# Designing a Helical Minibinder against the KDP Operon Transcriptional Regulator

The target is the KDP operon transcriptional regulator from Gammaproteobacteria, a response regulator that helps control potassium uptake genes. The sequence used here may be one domain of it. The binder is a small helical protein of 93 residues.

Target sequence: MTNVLIVEDEQAIRRFLRAALEGDGLRVYEAETLQRGLLEAATRKPDLIILDLGLPDGDGNDFIRDLRQWSAIPIIVLSARSEENG

Starting binder sequence: MSKEKEEKLELLMKAATRLASIKLYLLKKKGKKVTEEDLKDYEKNTDSVFLKYLKIITEGDVELQKEFSKEEIDEIKEKFREVLIKKAEEANQ

The two are predicted to dock like this:
Amino acid sequence: MTNVLIVEDEQAIRRFLRAALEGDGLRVYEAETLQRGLLEAATRKPDLIILDLGLPDGDGNDFIRDLRQWSAIPIIVLSARSEENG
Amino acid sequence: MSKEKEEKLELLMKAATRLASIKLYLLKKKGKKVTEEDLKDYEKNTDSVFLKYLKIITEGDVELQKEFSKEEIDEIKEKFREVLIKKAEEANQ
């Protein structure tokens, strides 16, 4: 079973992704901040991390840099600017 | 009410785009090229569950859900298809 950690502060998006991914048979962990995300990554050791760069407590690039000091877990980086025609 | 609808539509587009990126990544992790049949399967699955995603984003507000036109839903689905195709082309190169 694939374990996914979602690092996202928007509750509606977390609910959306959890419902869809659990419906596909994935196990989902959540973190609302970058700092919590690092803790959950170390504790849960997910197979995949979904990282939103727009989190309030820091720079997502620092999260990636910190994680890479000890882990090669794949990270999918999601940017709010990818939908900018809206 | 129009402003609330626009906010939920934007959130739906953002969430759907993120889901597409995740699902395509999982397909690529299996070491397979993304085929046209994979794209058709993603399209069918997205169409069949899009109303479910709308319900989640609107938090069960049935009256707000009815305010989304078929044209708006179709536009979101087309953008989702464009994202899928672009990412599949990138993955297959």
């Amino acid at each position: 079973m694939t374990n996914v950690l979602i690092v996202e502060d928007e509750q509606a998006i977390r609910r959306f992704l959890r419902a869809a991914l659990e419906g596909d048979g994935l196990r989902v962990y959540e973190a609302e901040t970058l700092q919590r995300g690092l803790l959950e990554a170390a504790t849960r050791k997910p197979d995949l991390i979904i990282l939103d760069l727009g989190l309030p407590d820091g720079d997502g690039n620092d999260f990636i840099r910190d994680l890479r000091q000890w882990s090669a877990i794949p990270i999918i980086v999601l940017s709010a600017r990818s939908e900018e025609n809206g | 009410m129009s402003k609330e609808k626009e906010e939920k539509l934007e959130l739906l587009m953002k969430a759907a785009t993120r889901l597409a990126s995740i699902k395509l990544y999982l397909l690529k992790k299996k070491g397979k090229k993304v085929t046209e049949e994979d794209l058709k399967d993603y399209e069918k699955n997205t169409d069949s569950v899009f109303l479910k995603y709308l319900k989640i984003i609107t938090e069960g507000d049935v009256e707000l859900q009815k305010e989304f036109s078929k044209e708006e839903i179709d536009e979101i689905k087309e953008k989702f298809r464009e994202v899928l195709i672009k990412k599949a082309e990138e993955a297959n190169q």

All structures and all binding effects described here are computed predictions; none has been measured.

In the starting design, helix 1 of the binder supplies most of the modelled interface. Its Leu11, Lys14, Ala15, Leu19 and Ile22 lie against a largely greasy target surface built from Ala12, Ile13, Phe16, Leu17, Ala20 and Leu21, with Ile50 and Ile76 from the neighboring strands. Tyr25 of the binder reaches target Leu48 and Ile76. Charged pairs accompany this packing: binder Arg18 forms salt bridges with target Glu8 and Asp52, and binder Lys23 pairs with target Asp24. Helix 2 adds Tyr53, Ile56 and Ile57, which gather around target Phe16. Each design below carries a single edit and is compared with the parent, the best design so far.

## 1. Lys14→Leu

The first edit, Lys14→Leu in helix 1 of the binder, is predicted to leave binding about unchanged, so the starting design remains the parent. Lys14 rests on target Ile13, and Leu14 does the same. Nearby, binder Leu19 also picks up contact with target Leu21. The likely reason for the near tie is that the long carbon chain of lysine can already cover Ile13, so a fully greasy side chain adds little.

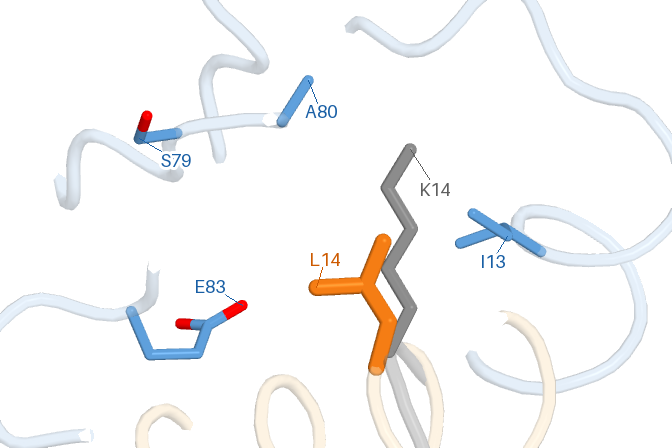
Close-up of Lys14→Leu, with the old side chain in gray, the new one in orange and target residues Ile13, Ser79, Ala80 and Glu83 in blue. Throughout, dashed lines are the polar contacts of just the one model drawn; the text goes by what most predictions agree on, which may be fewer bonds.

## 2. Leu11→Tyr

Leu11→Tyr, near the start of the same helix, is predicted to bind far worse than the parent and is set aside. In the parent, Leu11 nestles against target Glu10, Ala12 and Ile13. With tyrosine there, the model settles on no reliable placement, so no new contacts can be read. The bulk of the aromatic ring is probably too much for a spot that leucine fills.

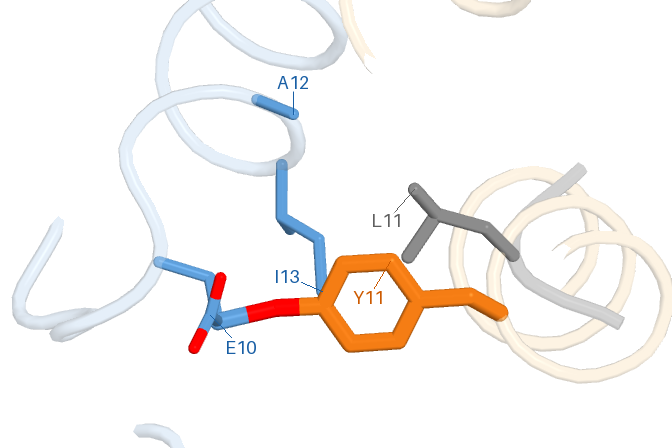
Close-up of Leu11→Tyr beside target residues Glu10, Ala12 and Ile13.

## 3. Ile22→Met

Ile22→Met, in the middle of the helix 1 interface, is predicted to diminish binding severely, and the parent stays as it was. Ile22 sits among target Leu21, Ile50 and Ile76, a wholly greasy setting. Methionine is greasy too, so polarity cannot be the problem. Its longer, more flexible side chain may suit this site less well than compact isoleucine, though the variant's uncertain pose leaves that untested.

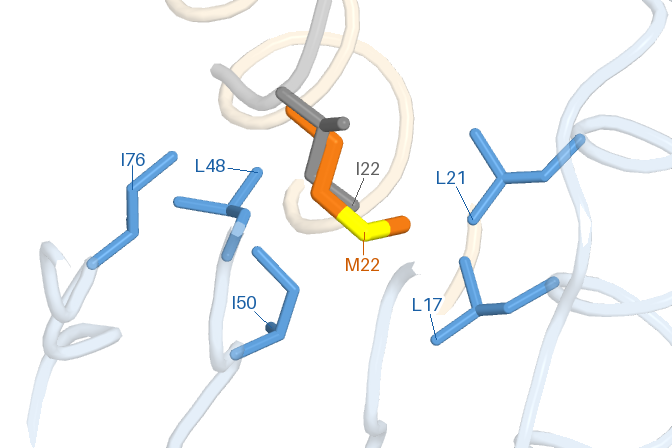
Close-up of Ile22→Met among target residues Leu17, Leu21, Leu48, Ile50 and Ile76.

## 4. Ala15→Trp

With Ala15→Trp, the smallest side chain facing the target is exchanged for the largest available. The design is predicted to bind far worse, and the edit is not kept. Ala15 touches target Phe16 where helix 1 of the binder runs close to the target. No trustworthy arrangement emerges for Trp15. The simplest inference is one of size: there seems to be no room for a tryptophan between the partners.

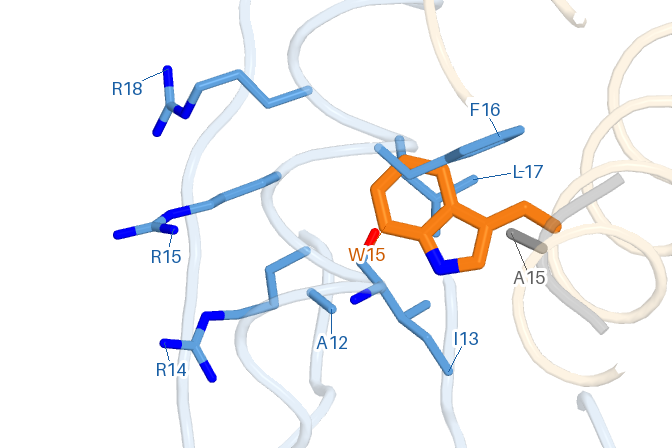
Close-up of Ala15→Trp, with the variant laid onto the earlier design's pose, near target residues Ala12 through Arg18.

## 5. Ile56→Asn

The next edit moves to helix 2. Ile56→Asn is predicted to bind worse than the parent, which is retained. Ile56 leans on target Arg15 and Phe16, giving the aromatic ring a greasy neighbor. The position of Asn56 against the target is not predicted with confidence. A polar amide is probably a poor replacement for isoleucine beside phenylalanine, since it gives up greasy surface with no clear polar partner in return.

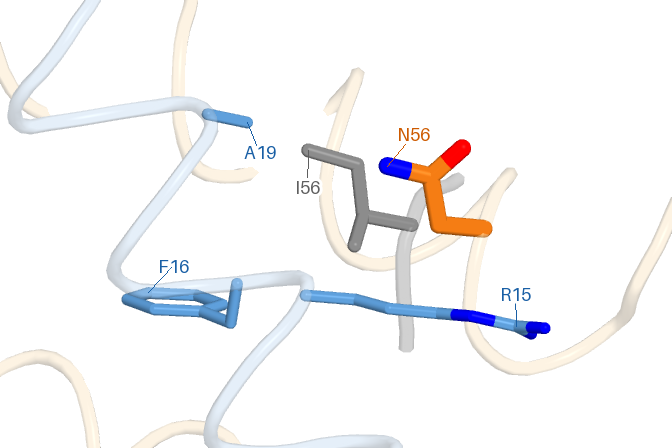
Close-up of Ile56→Asn, with the variant laid onto the earlier design's pose, near target residues Arg15, Phe16 and Ala19.

## 6. Leu19→Val

Leu19→Val, back in helix 1, trims a side chain while keeping it greasy. It is predicted to diminish binding, and the parent is unchanged. Leu19 packs against target Phe16, Leu17 and Ala20, at the heart of the greasy patch. The variant's own contacts cannot be assigned reliably. Valine is smaller than leucine, so the loss plausibly comes from filling this part of the interface less completely.

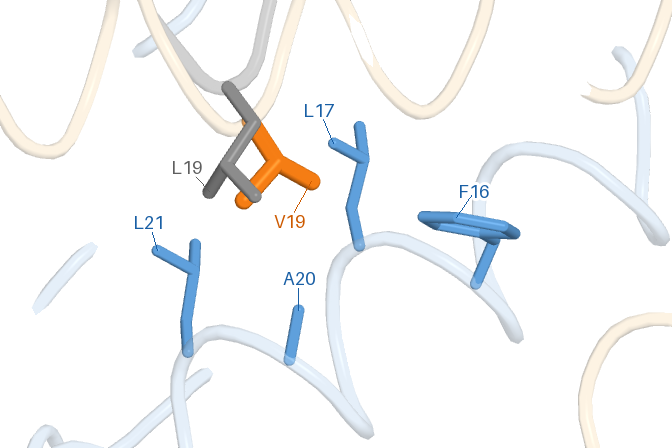
Close-up of Leu19→Val beside target residues Phe16, Leu17, Ala20 and Leu21.

## 7. Lys23→Arg

Lys23→Arg keeps the positive charge and changes the group that carries it. The edit is predicted to boost binding, and this design becomes the new parent. Lys23 forms a salt bridge with target Asp24, and Arg23 keeps it. Elsewhere, binder Leu19 gains contact with target Leu21 and binder Leu26 with target Leu48, while Ile56 and Ile57 lose theirs with target Phe16. Arginine may simply suit the acidic partner better than lysine, but the shifts elsewhere make that a tentative reading.

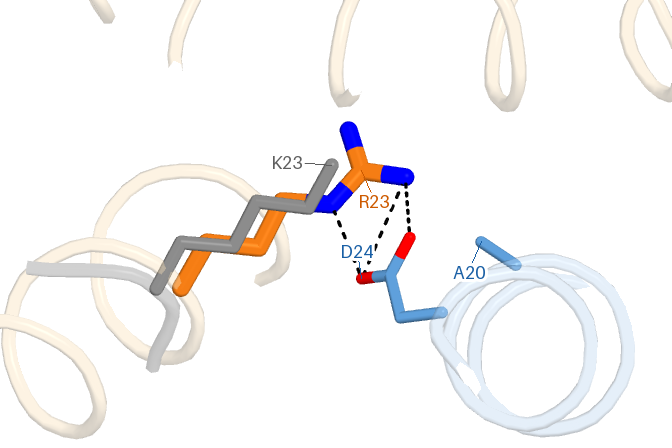
Close-up of Lys23→Arg beside target residues Ala20 and Asp24.

## 8. Glu90→Ala

Glu90→Ala lies in helix 4, away from the main interface. The design is predicted to bind about as well as the parent, so the Arg23 design carries on. Neither Glu90 nor Ala90 makes a lasting contact with the target, which fits the small effect. Binder Ile56 and Ile57 do regain contact with target Phe16 in this model, yet the predicted binding hardly moves. Recovered contacts, then, do not guarantee a gain.

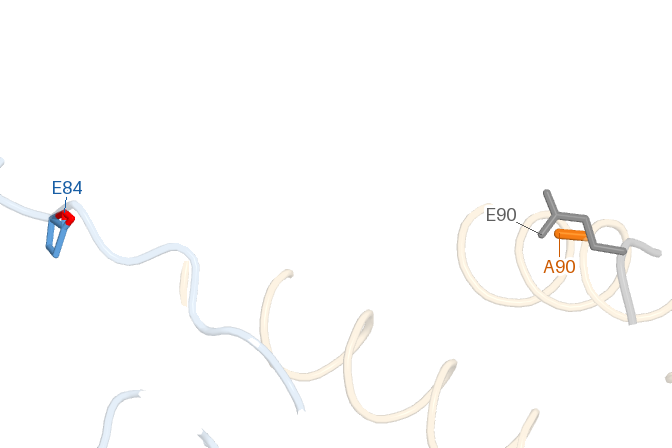
Close-up of Glu90→Ala, with target residue Glu84 shown.

## 9. Val49→Tyr

Val49→Tyr, in helix 2, is predicted to bind better than the parent and is carried forward alongside Arg23. Val49 touches target Ala19, whereas Tyr49 has no steady contact with the target at all. Binder Ile56 and Ile57 again meet target Phe16, but the previous design shows the same recovery without a benefit. The contacts therefore do not explain the improvement. What they do show is that the touch on Ala19 can be given up.

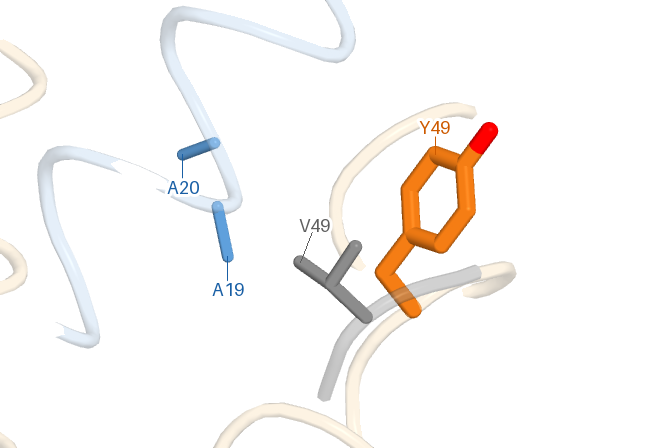
Close-up of Val49→Tyr beside target residues Ala19 and Ala20.

## 10. Tyr53→Phe

Tyr53→Phe removes one hydroxyl group from a helix 2 side chain and keeps the ring. Even so, it is predicted to bind worse, and the parent remains the design with Arg23 and Tyr49. Tyr53 packs on target Phe16 and Ala20. Phe53 stays on Phe16 but trades Ala20 for Ala12 and Ile13. Its neighbors rearrange as well: Tyr49 now reaches Phe16 and Ala20, Ile56 moves from Phe16 to Ala12, Leu12 leaves Phe16, and Ile57 leaves Ala12. Losing the polar hydroxyl appears to favor a different and less favorable packing around Phe16.

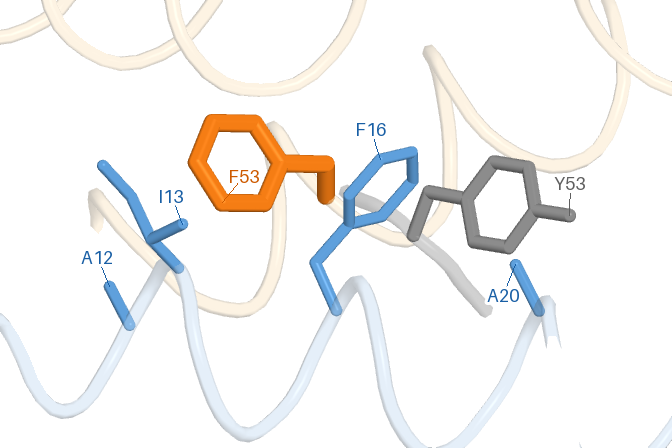
Close-up of Tyr53→Phe beside target residues Ala12, Ile13, Phe16 and Ala20.

## 11. Tyr49→Asn

Tyr49→Asn returns to the position changed two designs earlier. It is predicted to boost binding by a large margin, and the parent now carries Arg23 and Asn49. Neither the tyrosine nor the asparagine holds a steady contact with the target, and no other contact change accounts for the gain. One possibility is that a polar side chain suits this edge of the interface better than a greasy one. The contacts cannot confirm it, and the size of the effect remains unexplained.

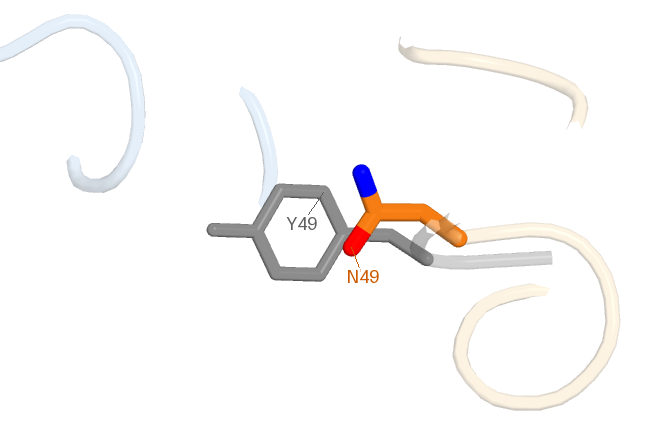
Close-up of Tyr49→Asn, where no target residue is close enough to be drawn.

## 12. Tyr53→Phe, with Asn49 in place

The same Tyr53→Phe edit is now made in the new parent. It is predicted to bind far worse, and Tyr53 stays. As before, the ring keeps target Phe16, gives up Ala20 and turns to Ala12. Binder Leu12, Ile56 and Ile57 all lose contact with Phe16. The edit is unfavorable with either Tyr49 or Asn49 nearby, which strengthens the inference that the hydroxyl of Tyr53 helps maintain the favored packing, although its exact role is not visible in the contacts.

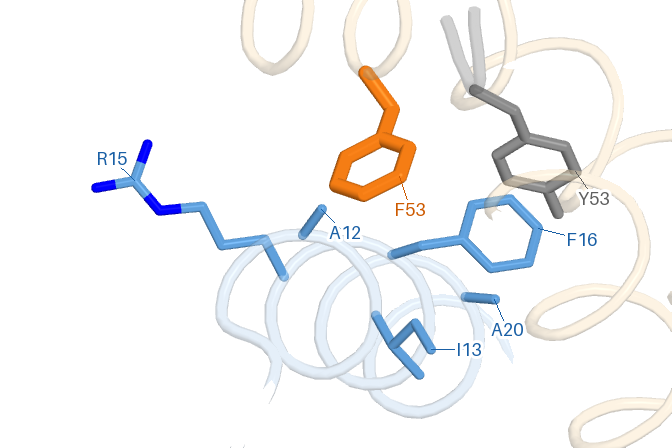
Close-up of Tyr53→Phe in the Asn49 parent, beside target residues Ala12, Ile13, Arg15, Phe16 and Ala20.

## 13. Ile22→Val

Ile22→Val shortens the side chain at a position where methionine has already been tried. This time the design is predicted to bind about as well as the parent, which is kept. In the current parent Ile22 lies against target Leu17, Leu21 and Ile50. Val22 holds on to Leu21 and Ile50, and exchanges Leu17 for Ile76. Compact, branched side chains seem to be accepted here, and a slightly smaller one costs little.

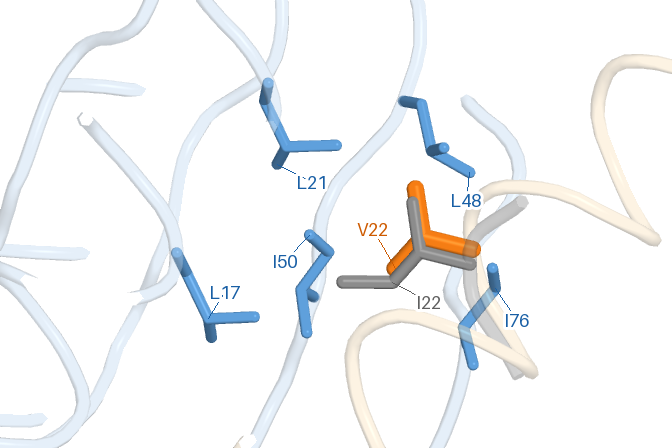
Close-up of Ile22→Val among target residues Leu17, Leu21, Leu48, Ile50 and Ile76.

## 14. Leu11→Phe

Leu11→Phe tests an aromatic ring without tyrosine's hydroxyl. It is predicted to bind far worse, so Leu11 is retained. The parent's leucine touches target Glu10 and Ile13. Phe11 gives up Glu10 and spreads over Ala12, Ile13 and Phe16. Around it, Leu12 loses Phe16, Ala15 loses Ile13, and Leu19 loses Leu17. New contacts also form: Tyr42 packs on target Asp24, Asn45 hydrogen-bonds to that same residue, and Tyr53 reaches Ala19. They do not rescue the design. As with tyrosine, the ring is probably too bulky, here displacing neighbors that were well placed.

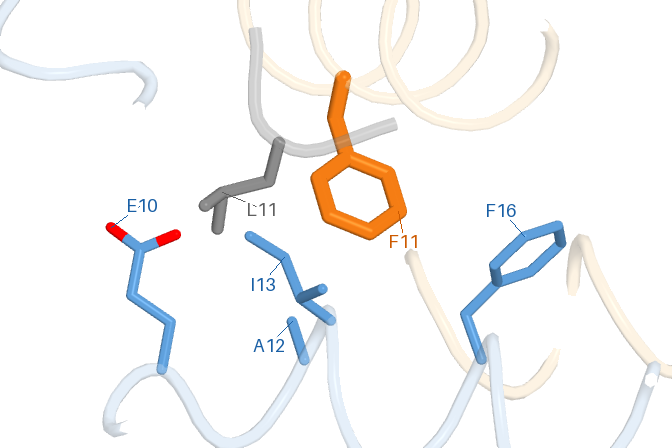
Close-up of Leu11→Phe beside target residues Glu10, Ala12, Ile13 and Phe16.

## 15. Leu12→Arg

Leu12→Arg puts a positive charge next door, on the side of helix 1 that meets target Phe16. The design is predicted to bind far worse than the parent and goes no further. Leu12 packs on Phe16, while Arg12 has no dependable modelled position. A charged side chain is likely a poor match for a greasy aromatic neighbor when no acidic partner is evident.

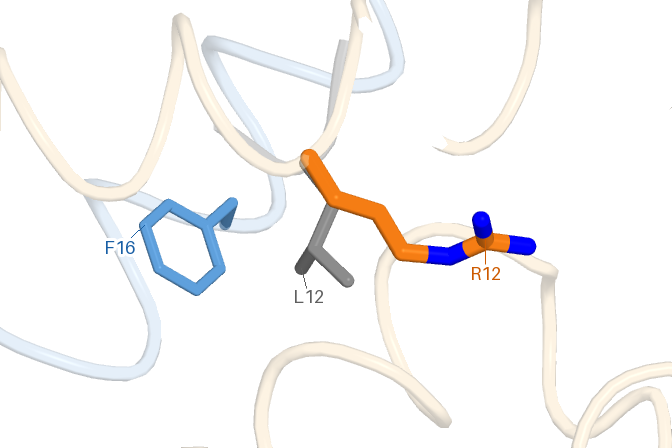
Close-up of Leu12→Arg beside target residue Phe16.

## 16. Arg18→Leu

Arg18→Leu swaps a charged side chain for a greasy one in the middle of helix 1. It is predicted to diminish binding, and the parent stands. Arg18 forms salt bridges with target Glu8 and Asp52, packs on Leu78, and hydrogen-bonds to the backbone of Ser79. Leu18 keeps Leu78 and adds Leu17, but cannot replace the charged pairs. Binder Lys14 moves in to form a salt bridge with Asp52, Tyr25 gains Pro74, and the binder's Leu26 meets the target's Leu26, while Ile22 loses Leu17. This partial compensation falls short, probably because Glu8 is left without its positive partner.

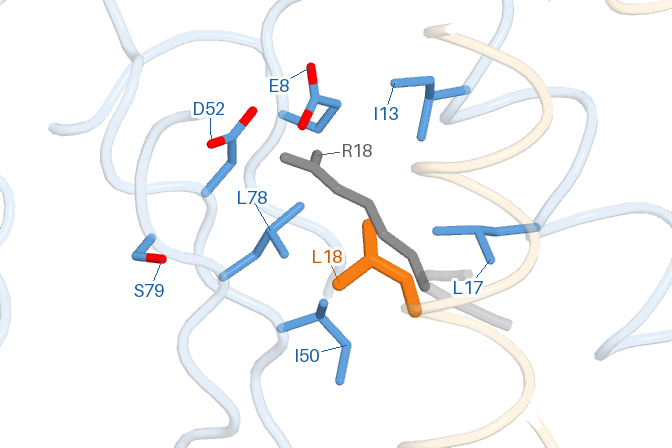
Close-up of Arg18→Leu beside target residues Glu8, Ile13, Leu17, Ile50, Asp52, Leu78 and Ser79.

## The best design and what this target wants

The best design overall is the one carrying Lys23→Arg and Val49→Asn. It is predicted to bind far better than the starting design.

Final binder sequence: MSKEKEEKLELLMKAATRLASIRLYLLKKKGKKVTEEDLKDYEKNTDSNFLKYLKIITEGDVELQKEFSKEEIDEIKEKFREVLIKKAEEANQ

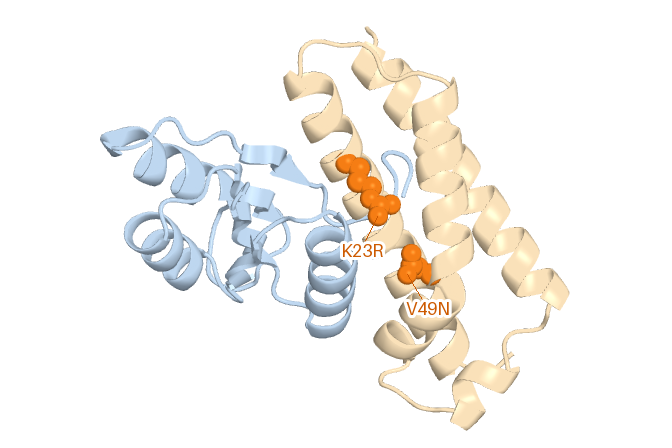
The whole final complex, with the target in pale blue, the binder in pale orange and the side chains that differ from the start as orange spheres.

The predictions favor a binder whose helix 1 presents fitted, greasy side chains to the target's Ile13, Phe16, Leu17 and Leu21. Leucine is preferred over the aromatics tried at position 11, over arginine at 12 and over valine at 19. Position 15 favors small alanine over tryptophan. Position 22 accepts isoleucine or valine but not methionine, so greasiness alone is not enough; shape appears to matter too. Position 14 is more tolerant, with lysine and leucine predicted to perform about equally.

Charge belongs where the target offers acids. Arg18 answers Glu8 and Asp52, and leucine is a predicted step down. At position 23, facing Asp24, arginine is favored over lysine.

On helix 2, Ile56 is favored over asparagine beside Phe16, and Tyr53 over phenylalanine in both settings tried. Position 49 favors asparagine over tyrosine, and tyrosine over valine, for reasons the contacts do not reveal. Position 90, away from the interface, matters little.

The predictions advise against oversized rings at positions 11 and 15, against polar or charged replacements next to Phe16 at positions 12 and 56, and against judging a design by its contacts alone. The large gain at position 49 comes with no steady target contact, while new contacts elsewhere sometimes accompany a loss.